Interviewer: How does a binder grip a surface where greasy side chains and exposed backbone sit among acids and lysines? That is the problem at this site on RL22, from Enterocytozoonidae, and the binder is a nanobody.

The target sequence is: MTAEIRKFVVDFAEQKKDGIVASDDLISYLQAVMKVRNSKIFAAKELQFKDNTTSVEIECKENAVVKKNMKQYVRRFLRYKSLANYIKVMGDGSNKISLNYINPVEEDAEE

The starting nanobody is: QVQLQESGGGLVQAGGSLKLSCTASGLTDSIYLLGWFRQIARKKREFVASIDWSDGSTNYLDSVKGRFIISRDDAKNTLYLQMNSLKPEDTAVYYCAALLRGSSSVYFGKSGYWGQGTQVTVSS

In silico complex, binder last:
Amino acid sequence: MTAEIRKFVVDFAEQKKDGIVASDDLISYLQAVMKVRNSKIFAAKELQFKDNTTSVEIECKENAVVKKNMKQYVRRFLRYKSLANYIKVMGDGSNKISLNYINPVEEDAEE
Amino acid sequence: QVQLQESGGGLVQAGGSLKLSCTASGLTDSIYLLGWFRQIARKKREFVASIDWSDGSTNYLDSVKGRFIISRDDAKNTLYLQMNSLKPEDTAVYYCAALLRGSSSVYFGKSGYWGQGTQVTVSS
């Protein structure tokens, strides 16, 4: 078995609809932070971002970024945006990462 | 704690342009996000564009991306929405809204401060 392309999905559909998180902003942040962390091991040529509006897909070589690292980058993004007290980063055992409001259930969004 | 006043609405032909303004007063040092929402007749208010007041990053509704440009003048606490290539479906009341740092939520509908709205009408 050879090394494959690893995909992560960061899903923020609710935050996009609410005008709190934008895919462009997340992609720009991740590109900047991951380039700064780009050493001899982590070649920038193998990072690809796909903008799905309510989610972002990140493709990389299998060992370039692990899920733990990707979650940490997304948490740094939330801290940079001053959202860390309102939004948490959730994984589900797959390569999917979701943004969830910390206190969502009593919102009046569903009228 | 924050008061918002919109201006710049009006009647314009399809393909035309308008520039909306929103001036903030009061406890403006606490503003985290400023944004534009619109209410099309018989529909719920929908997000149009926002700007992070600290780093200037922007967020747009997909259907207006490339046509509308949000910007700010920090010295005047004024938010702008340059609306280009206007279509009849852009006809709505446009509202300015603000979220303050330290609010209990980051949801505009619950924790936001709102202006009175300005009518934009796009004729065919």

Designer: It has to cover the nonpolar parts while finding partners for the polar groups it takes away from water. All structures and binding effects here are computed with a model, not measured. Numbering runs sequentially along each chain and follows no antibody scheme.

Interviewer: Do Tyr32His, Tyr107Arg and Lys110Glu together reduce the nanobody's affinity?

Designer: Yes, they reduce predicted affinity. In CDR1, Tyr32 hydrogen-bonds to the backbone of target Lys81 and rests against Lys81 and Leu83. In CDR3, Tyr107 lies against target Asp18, while Lys110 has no lasting partner. The mutant cannot be placed reliably, so its new contacts are unknown. The starting design stays.

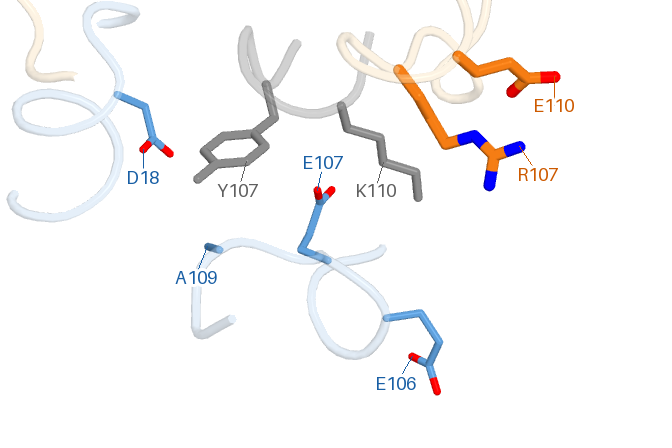
Tyr107Arg and Lys110Glu overlaid on the earlier pose near target Asp18, Glu106 and Glu107, with old side chains gray, new ones orange and target residues blue. These views use one predicted model apiece and draw its polar contacts as dashes; a bond that most other predictions lack is treated as absent in the text.

Interviewer: Compared with the start, do Asp52Glu, Leu99Tyr and Phe108Glu improve binding?

Designer: No, predicted binding declines. The binder's Asp52 forms a salt bridge with target Lys81, and its Phe108 covers target Ile20, which binder Leu99 only grazes. A carboxylate is probably a poor cover for isoleucine, but with three substitutions and no trustworthy pose, the cause stays open.

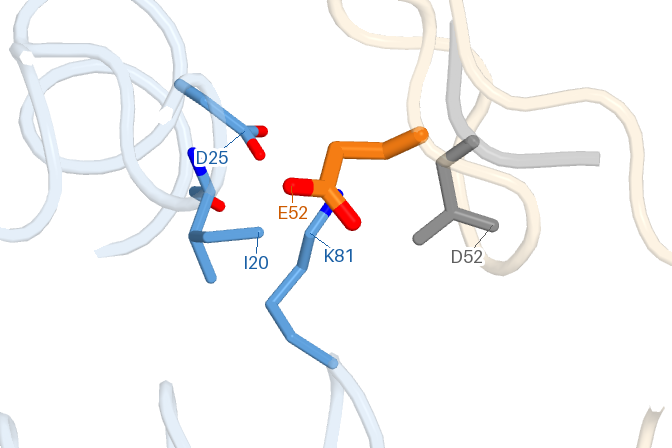
Asp52Glu overlaid on the earlier pose, with target Ile20, Asp25 and Lys81.

Interviewer: Is the mutant with Arg101Lys, Ser105Asp and Phe108Lys a stronger or weaker binder?

Designer: Weaker, by prediction, and its placement is uncertain. In the starting binder, Arg101 has no stable contact and Ser105 just brushes target Tyr86. The clearest loss is again the ring over target Ile20, which suggests that neither charge replaces it well.

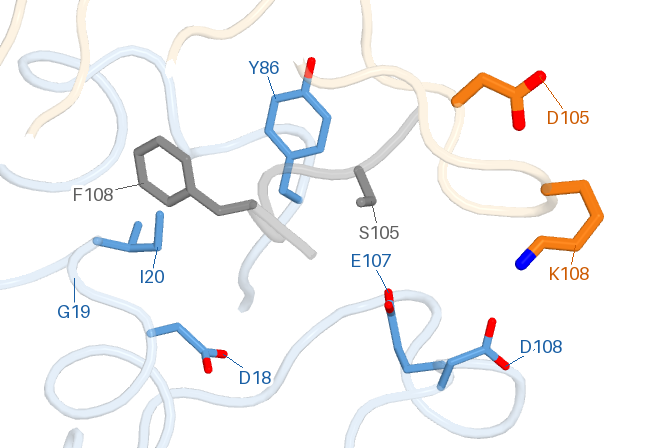
Phe108Lys and Ser105Asp overlaid on the earlier pose, with target Asp18, Ile20 and Tyr86.

Interviewer: Following Tyr32Asp, Asn59Met and Lys110Ser, how does the binder compare?

Designer: It is predicted to bind worse than the start, with no dependable pose. In CDR2, Asn59 hydrogen-bonds to target Lys16 and the Val21 backbone while nestling against Gly19 and Ala22. Methionine cannot reproduce those amide bonds, though losing the binder's Tyr32 ring may matter too.

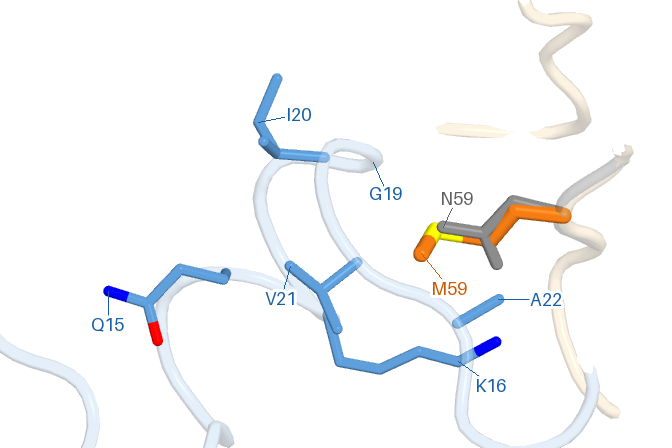
Asn59Met overlaid on the earlier pose, with target Lys16, Gly19, Val21 and Ala22.

Interviewer: True or false: Asp52Tyr with Lys110Glu would outperform the start.

Designer: True, by a large predicted margin, and both carry forward into the best design so far. Binder position 52 gives up its salt bridge to target Lys81. The tyrosine instead lies along that lysine and hydrogen-bonds to the backbone of target Ile20, plausibly a good fit because lysine's long hydrocarbon stem suits a ring.

Elsewhere, binder Tyr107 gains packing with target Tyr101, while binder Tyr32 and Val106 lose theirs with target Leu83 and Ile20, respectively. The new Glu110 has no regular partner, but neither substitution is tested alone.

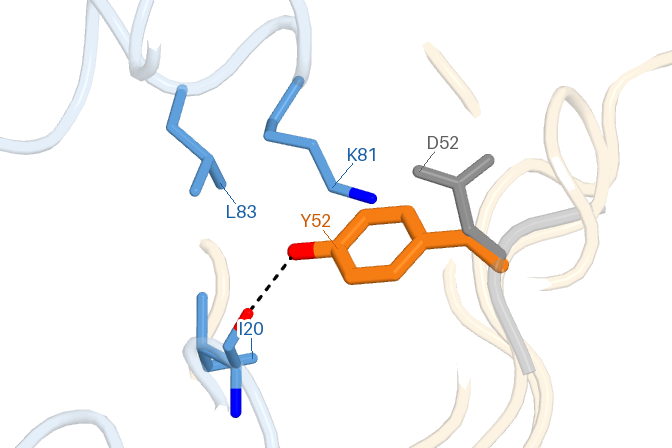
Asp52Tyr with target Ile20, Lys81 and Leu83.

Interviewer: Leu33Ile with Asp55Trp: good idea or bad idea for binding?

Designer: Bad idea; predicted binding drops. Binder Asp55 sits near the like charge of target Asp25, but it hydrogen-bonds to target Tyr80 and pairs with Lys81. Tryptophan merely leans on that lysine, and the new Ile33 hardly reaches target Ile20. The lost polar bonds seem to outweigh gains elsewhere, including a bond from binder Tyr32 to the backbone of target Ser82.

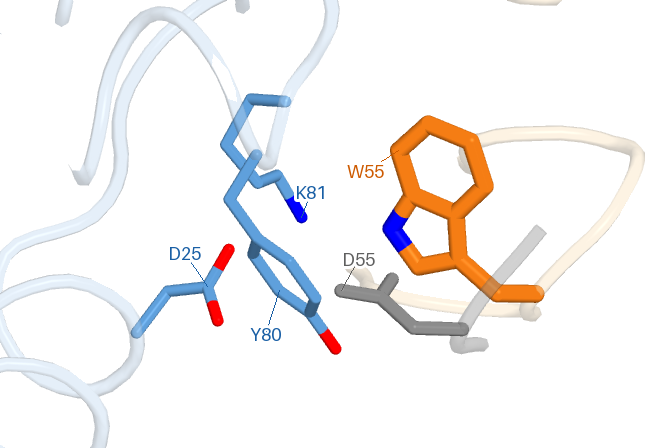
Asp55Trp with target Asp25, Tyr80 and Lys81.

Interviewer: Do Tyr32Leu, Ser50Gln and Asp55Glu reduce affinity?

Designer: Yes, predicted affinity falls sharply, and no reliable pose emerges. Binder Tyr32 makes only glancing contact at this stage, but Ser50 hydrogen-bonds to the backbone of target Gly19. Glutamine there and glutamate at 55 both lengthen a short polar side chain, so they may overshoot their partners.

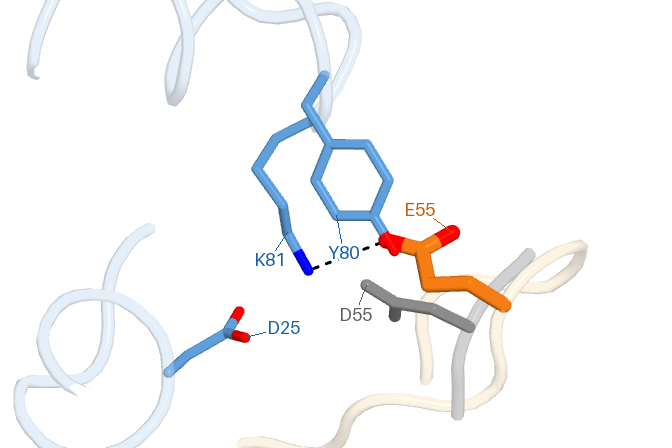
Asp55Glu with target Asp25, Tyr80 and Lys81.

Interviewer: Against the best design so far, do Arg101Lys, Ser104Pro and Tyr107Arg improve binding?

Designer: Yes, modelled binding improves, and all three are kept. Binder Arg107 preserves the packing against target Tyr101 and adds a salt bridge to target Asp18, as its long stem and charged tip allow. Binder Val106 trades target Tyr101 for Leu83. The new Lys101 has no settled contact, and the proline only skims target Tyr86, though it might stiffen CDR3. Tyr107Arg also appears in an earlier losing mutant, so the credit belongs to this combination.

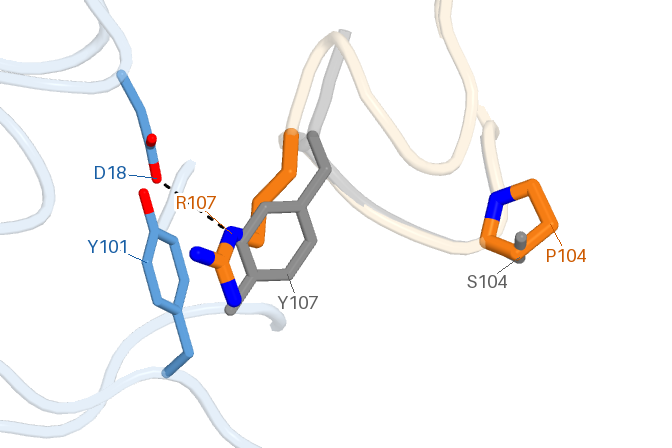
Tyr107Arg and Ser104Pro with target Asp18 and Tyr101.

Interviewer: Is the mutant carrying Tyr32Glu, Asp55Gly and Gly102Ser stronger or weaker?

Designer: Weaker in the prediction. Binder position 32 loses its bond to the backbone of target Lys81, and glycine at 55 gives up the bonds to target Tyr80 and Lys81. The new Ser102 finds no partner. Binder Val106 regains target Tyr101, apparently too little compensation.

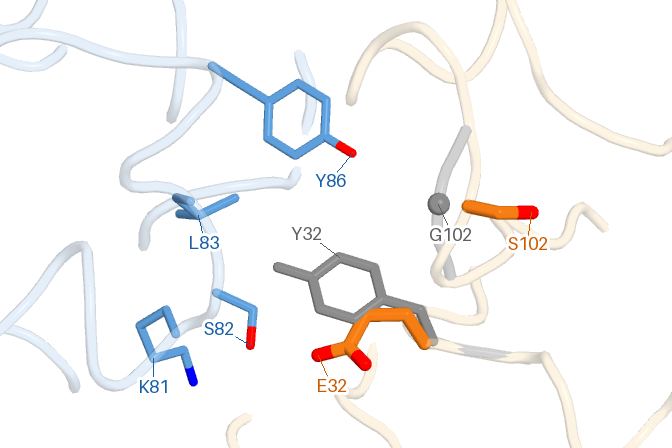
Tyr32Glu and Gly102Ser with target Lys81, Ser82, Leu83 and Tyr86.

Interviewer: After Ser50Tyr, Ser57Gly and Pro104Glu, how does binding compare?

Designer: It is expected to be far worse, and the mutant's position is unresolved. Binder Ser50 bonds to the backbone of target Gly19, and binder Ser57 to target Asp25 and Lys81. Tyrosine may be too bulky for the first job, glycine has no hydroxyl for the second, and removing proline could loosen CDR3.

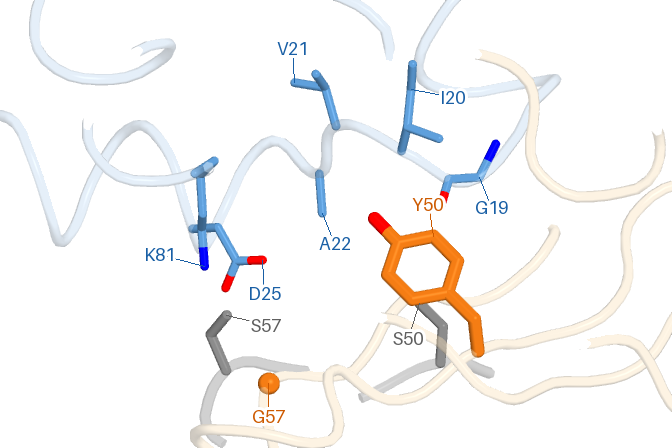
Ser50Tyr and Ser57Gly with target Gly19, Ile20, Asp25 and Lys81.

Interviewer: True or false: Tyr32His, Leu33Ile and Trp53Pro would beat the best design so far.

Designer: True, predicted binding improves, and all three carry forward. Binder His32 keeps the bond to the backbone of target Lys81 and adds packing against Ser82. Binder Ile33 now settles onto target Ile20, which it scarcely reaches when paired with Asp55Trp, so its fit seems to depend on context. Position 53 has no steady contact before or after, though proline might reshape CDR2. The gain comes despite binder Asp62 leaving target Thr53 and binder Lys65 losing a salt bridge to target Asp24.

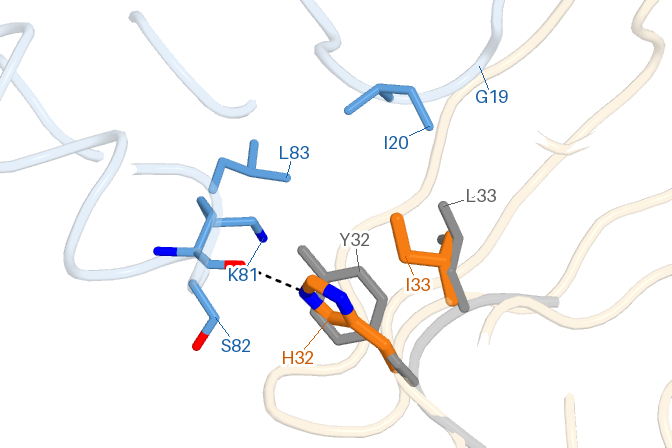
Tyr32His and Leu33Ile with target Ile20, Lys81 and Ser82.

Interviewer: Arg107Leu plus Phe108Asp: good or bad for binding?

Designer: Bad; computed binding drops steeply, leaving no credible pose. By now binder Arg107 rests on target Tyr101 without its earlier salt bridge, and Phe108 still covers target Ile20. The pair removes a positive charge and puts an acid by that isoleucine, near target Asp18, which probably costs packing and adds repulsion.

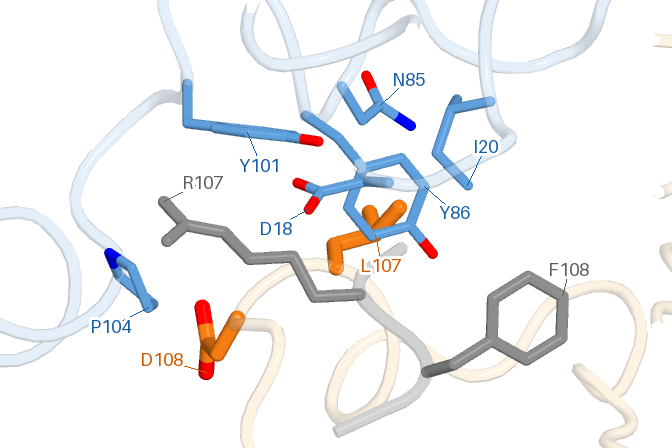
Arg107Leu and Phe108Asp overlaid on the earlier pose, with target Asp18, Ile20 and Tyr101.

Interviewer: Do Tyr52Phe, Ser103Arg and Phe108Tyr lower affinity?

Designer: Yes, predicted affinity is much lower. Binder Phe52 touches target Ile20 and Lys81 but lacks the hydroxyl for the backbone bond, while binder Tyr108 only grazes Ile20. The new Arg103 keeps its backbone bond to target Tyr86. The pose shifts, and binder Asp55, Val106 and Arg107 lose contacts with target Tyr80, Leu83 and Tyr101, respectively. Hydroxyl placement may matter greatly, although the arginine could contribute.

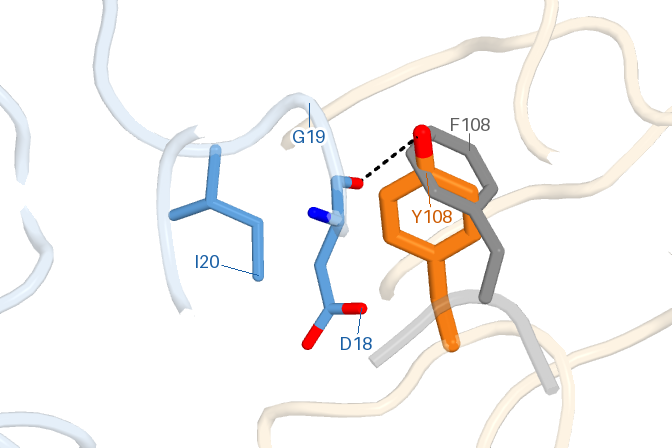
Phe108Tyr with target Asp18, Gly19 and Ile20.

Interviewer: Does the version with Ser50Arg and Arg107Lys have improved binding?

Designer: No, modelled binding declines greatly, and the contacts don't readily explain it. Binder Arg50 bonds to the backbone of target Gly19 and Ile20 and pairs with Asp25, while binder Lys107 stays on target Tyr101. Possible costs are the arginine's closeness to positive target Lys81 and two lost contacts, binder Ser57 with target Asp25 and binder Phe47 with target Asp18.

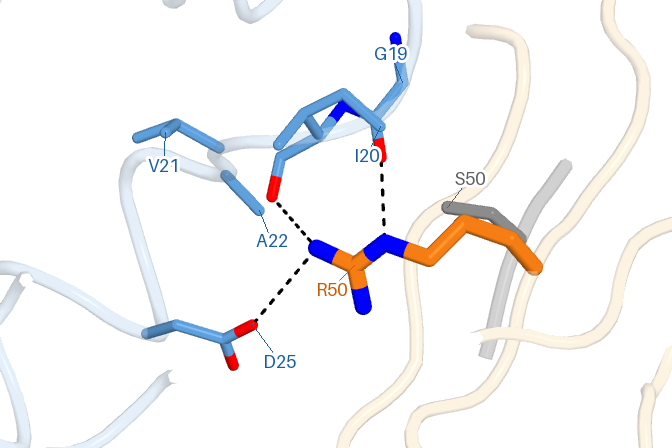
Ser50Arg with target Gly19, Ile20 and Asp25.

Interviewer: Do Gly102Asp, Ser103Ala and Val106Pro make a stronger or weaker binder?

Designer: Neither; it is predicted to be about on par, and they are not kept. Binder position 103 bonds to target Tyr86 through its backbone, which alanine preserves, and position 102 remains peripheral. Binder Pro106 holds target Tyr86 and Tyr101 and exchanges Leu83 for Ile20, perhaps offsetting binder Phe108's lost packing there.

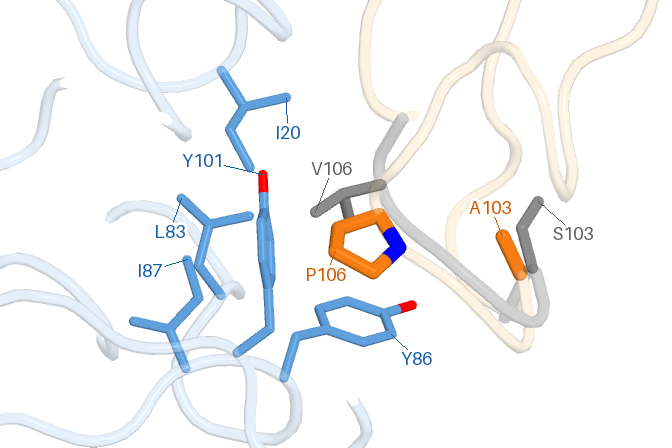
Val106Pro and Ser103Ala with target Ile20, Leu83, Tyr86 and Tyr101.

Interviewer: Following Asp55Glu and Phe108Gln, how does the binder compare?

Designer: It is predicted to bind far worse and cannot be positioned with confidence. Glutamate keeps the charge, but its extra carbon may misalign the bonds to target Tyr80 and Lys81. Glutamine offers target Ile20 a polar amide in place of a ring. Either could be responsible.

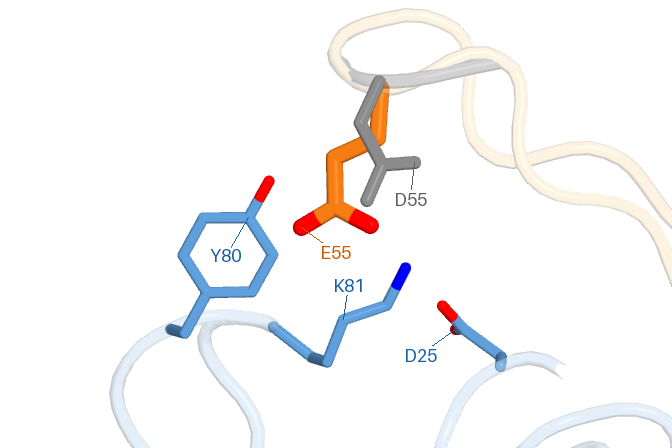
Asp55Glu overlaid on the earlier pose, with target Asp25, Tyr80 and Lys81.

Interviewer: True or false: Ile33His, Asp55Ala and Ser105Val would outperform the best design so far.

Designer: False, the mutant is expected to fall far short, with no clear pose. Alanine removes the like charge near target Asp25 but cannot bond to Tyr80 or Lys81. Histidine may suit target Ile20 less well than isoleucine does, while binder Ser105 has little contact to lose.

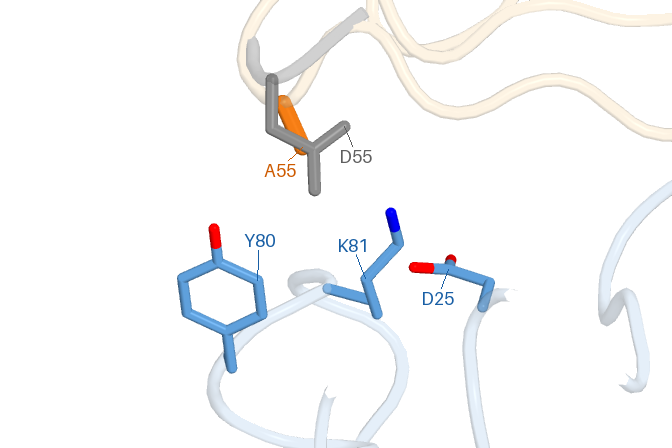
Asp55Ala overlaid on the earlier pose, with target Asp25, Tyr80 and Lys81.

Interviewer: Tyr52Trp, Ser105Trp and Val106Leu: good idea or bad?

Designer: Bad idea; predicted binding drops a long way despite new contacts. Binder Trp105 reaches target Asn103 and Pro104, and binder Leu106 swaps target Tyr101 for Ile20. Binder Gly102 also bonds to target Tyr86, and Arg107 pairs with target Glu14. But binder Trp52, lying against target Lys81 and Leu83, loses the bond to the Ile20 backbone. That echoes Tyr52Phe and may be part of the reason.

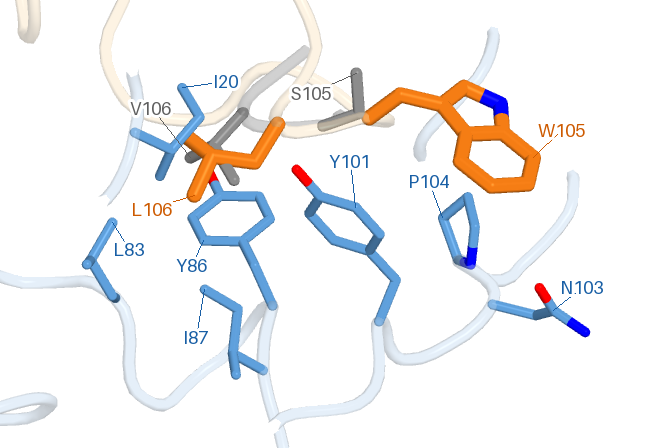
Val106Leu and Ser105Trp with target Ile20, Leu83, Tyr86, Asn103 and Pro104.

Interviewer: Which design comes out best overall?

Designer: The one carrying Tyr32His, Leu33Ile, Asp52Tyr, Trp53Pro, Arg101Lys, Ser104Pro, Tyr107Arg and Lys110Glu. It is predicted to bind far better than the start, with a confidently modelled interface.

Its sequence is: QVQLQESGGGLVQAGGSLKLSCTASGLTDSIHILGWFRQIARKKREFVASIYPSDGSTNYLDSVKGRFIISRDDAKNTLYLQMNSLKPEDTAVYYCAALLKGSPSVRFGESGYWGQGTQVTVSS

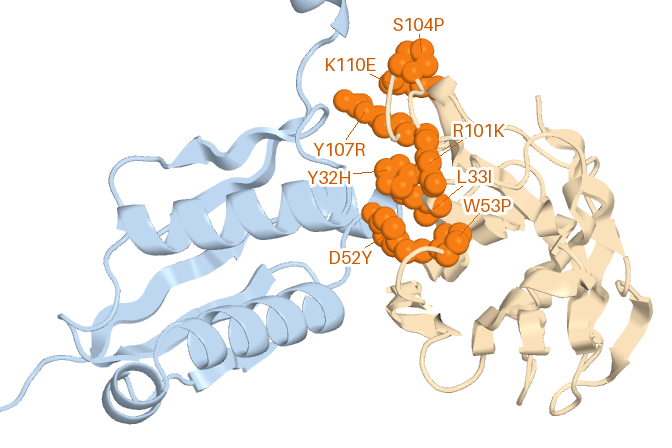
The whole final complex, with the target pale blue, the binder pale orange and side chains that differ from the start as orange spheres.

Interviewer: What does this target want from a binder?

Designer: The substitutions come in groups, so each preference is an inference. Around target Gly19 and Ile20, the predictions favor nonpolar cover from binder Ile33, Phe47 and Phe108. They also favor hydrogen bonds to that loop's backbone from a small Ser50, the Tyr52 hydroxyl and Asn59.

Around target Lys81, they favor the binder's Tyr52 ring along the side chain, short polar Asp55 and Ser57 at its charged end, and His32 bonding to its backbone. At target Leu83, Tyr86 and Tyr101, they favor a compact nonpolar residue at binder position 106, arginine at 107, and a backbone bond from 103.

They disfavor charged or polar replacements for binder Phe108, bulk at 50, rings without the hydroxyl at 52, and lengthening or removing the acid at 55. Above all, they favor keeping these close-fitting bonds over adding contacts with larger side chains.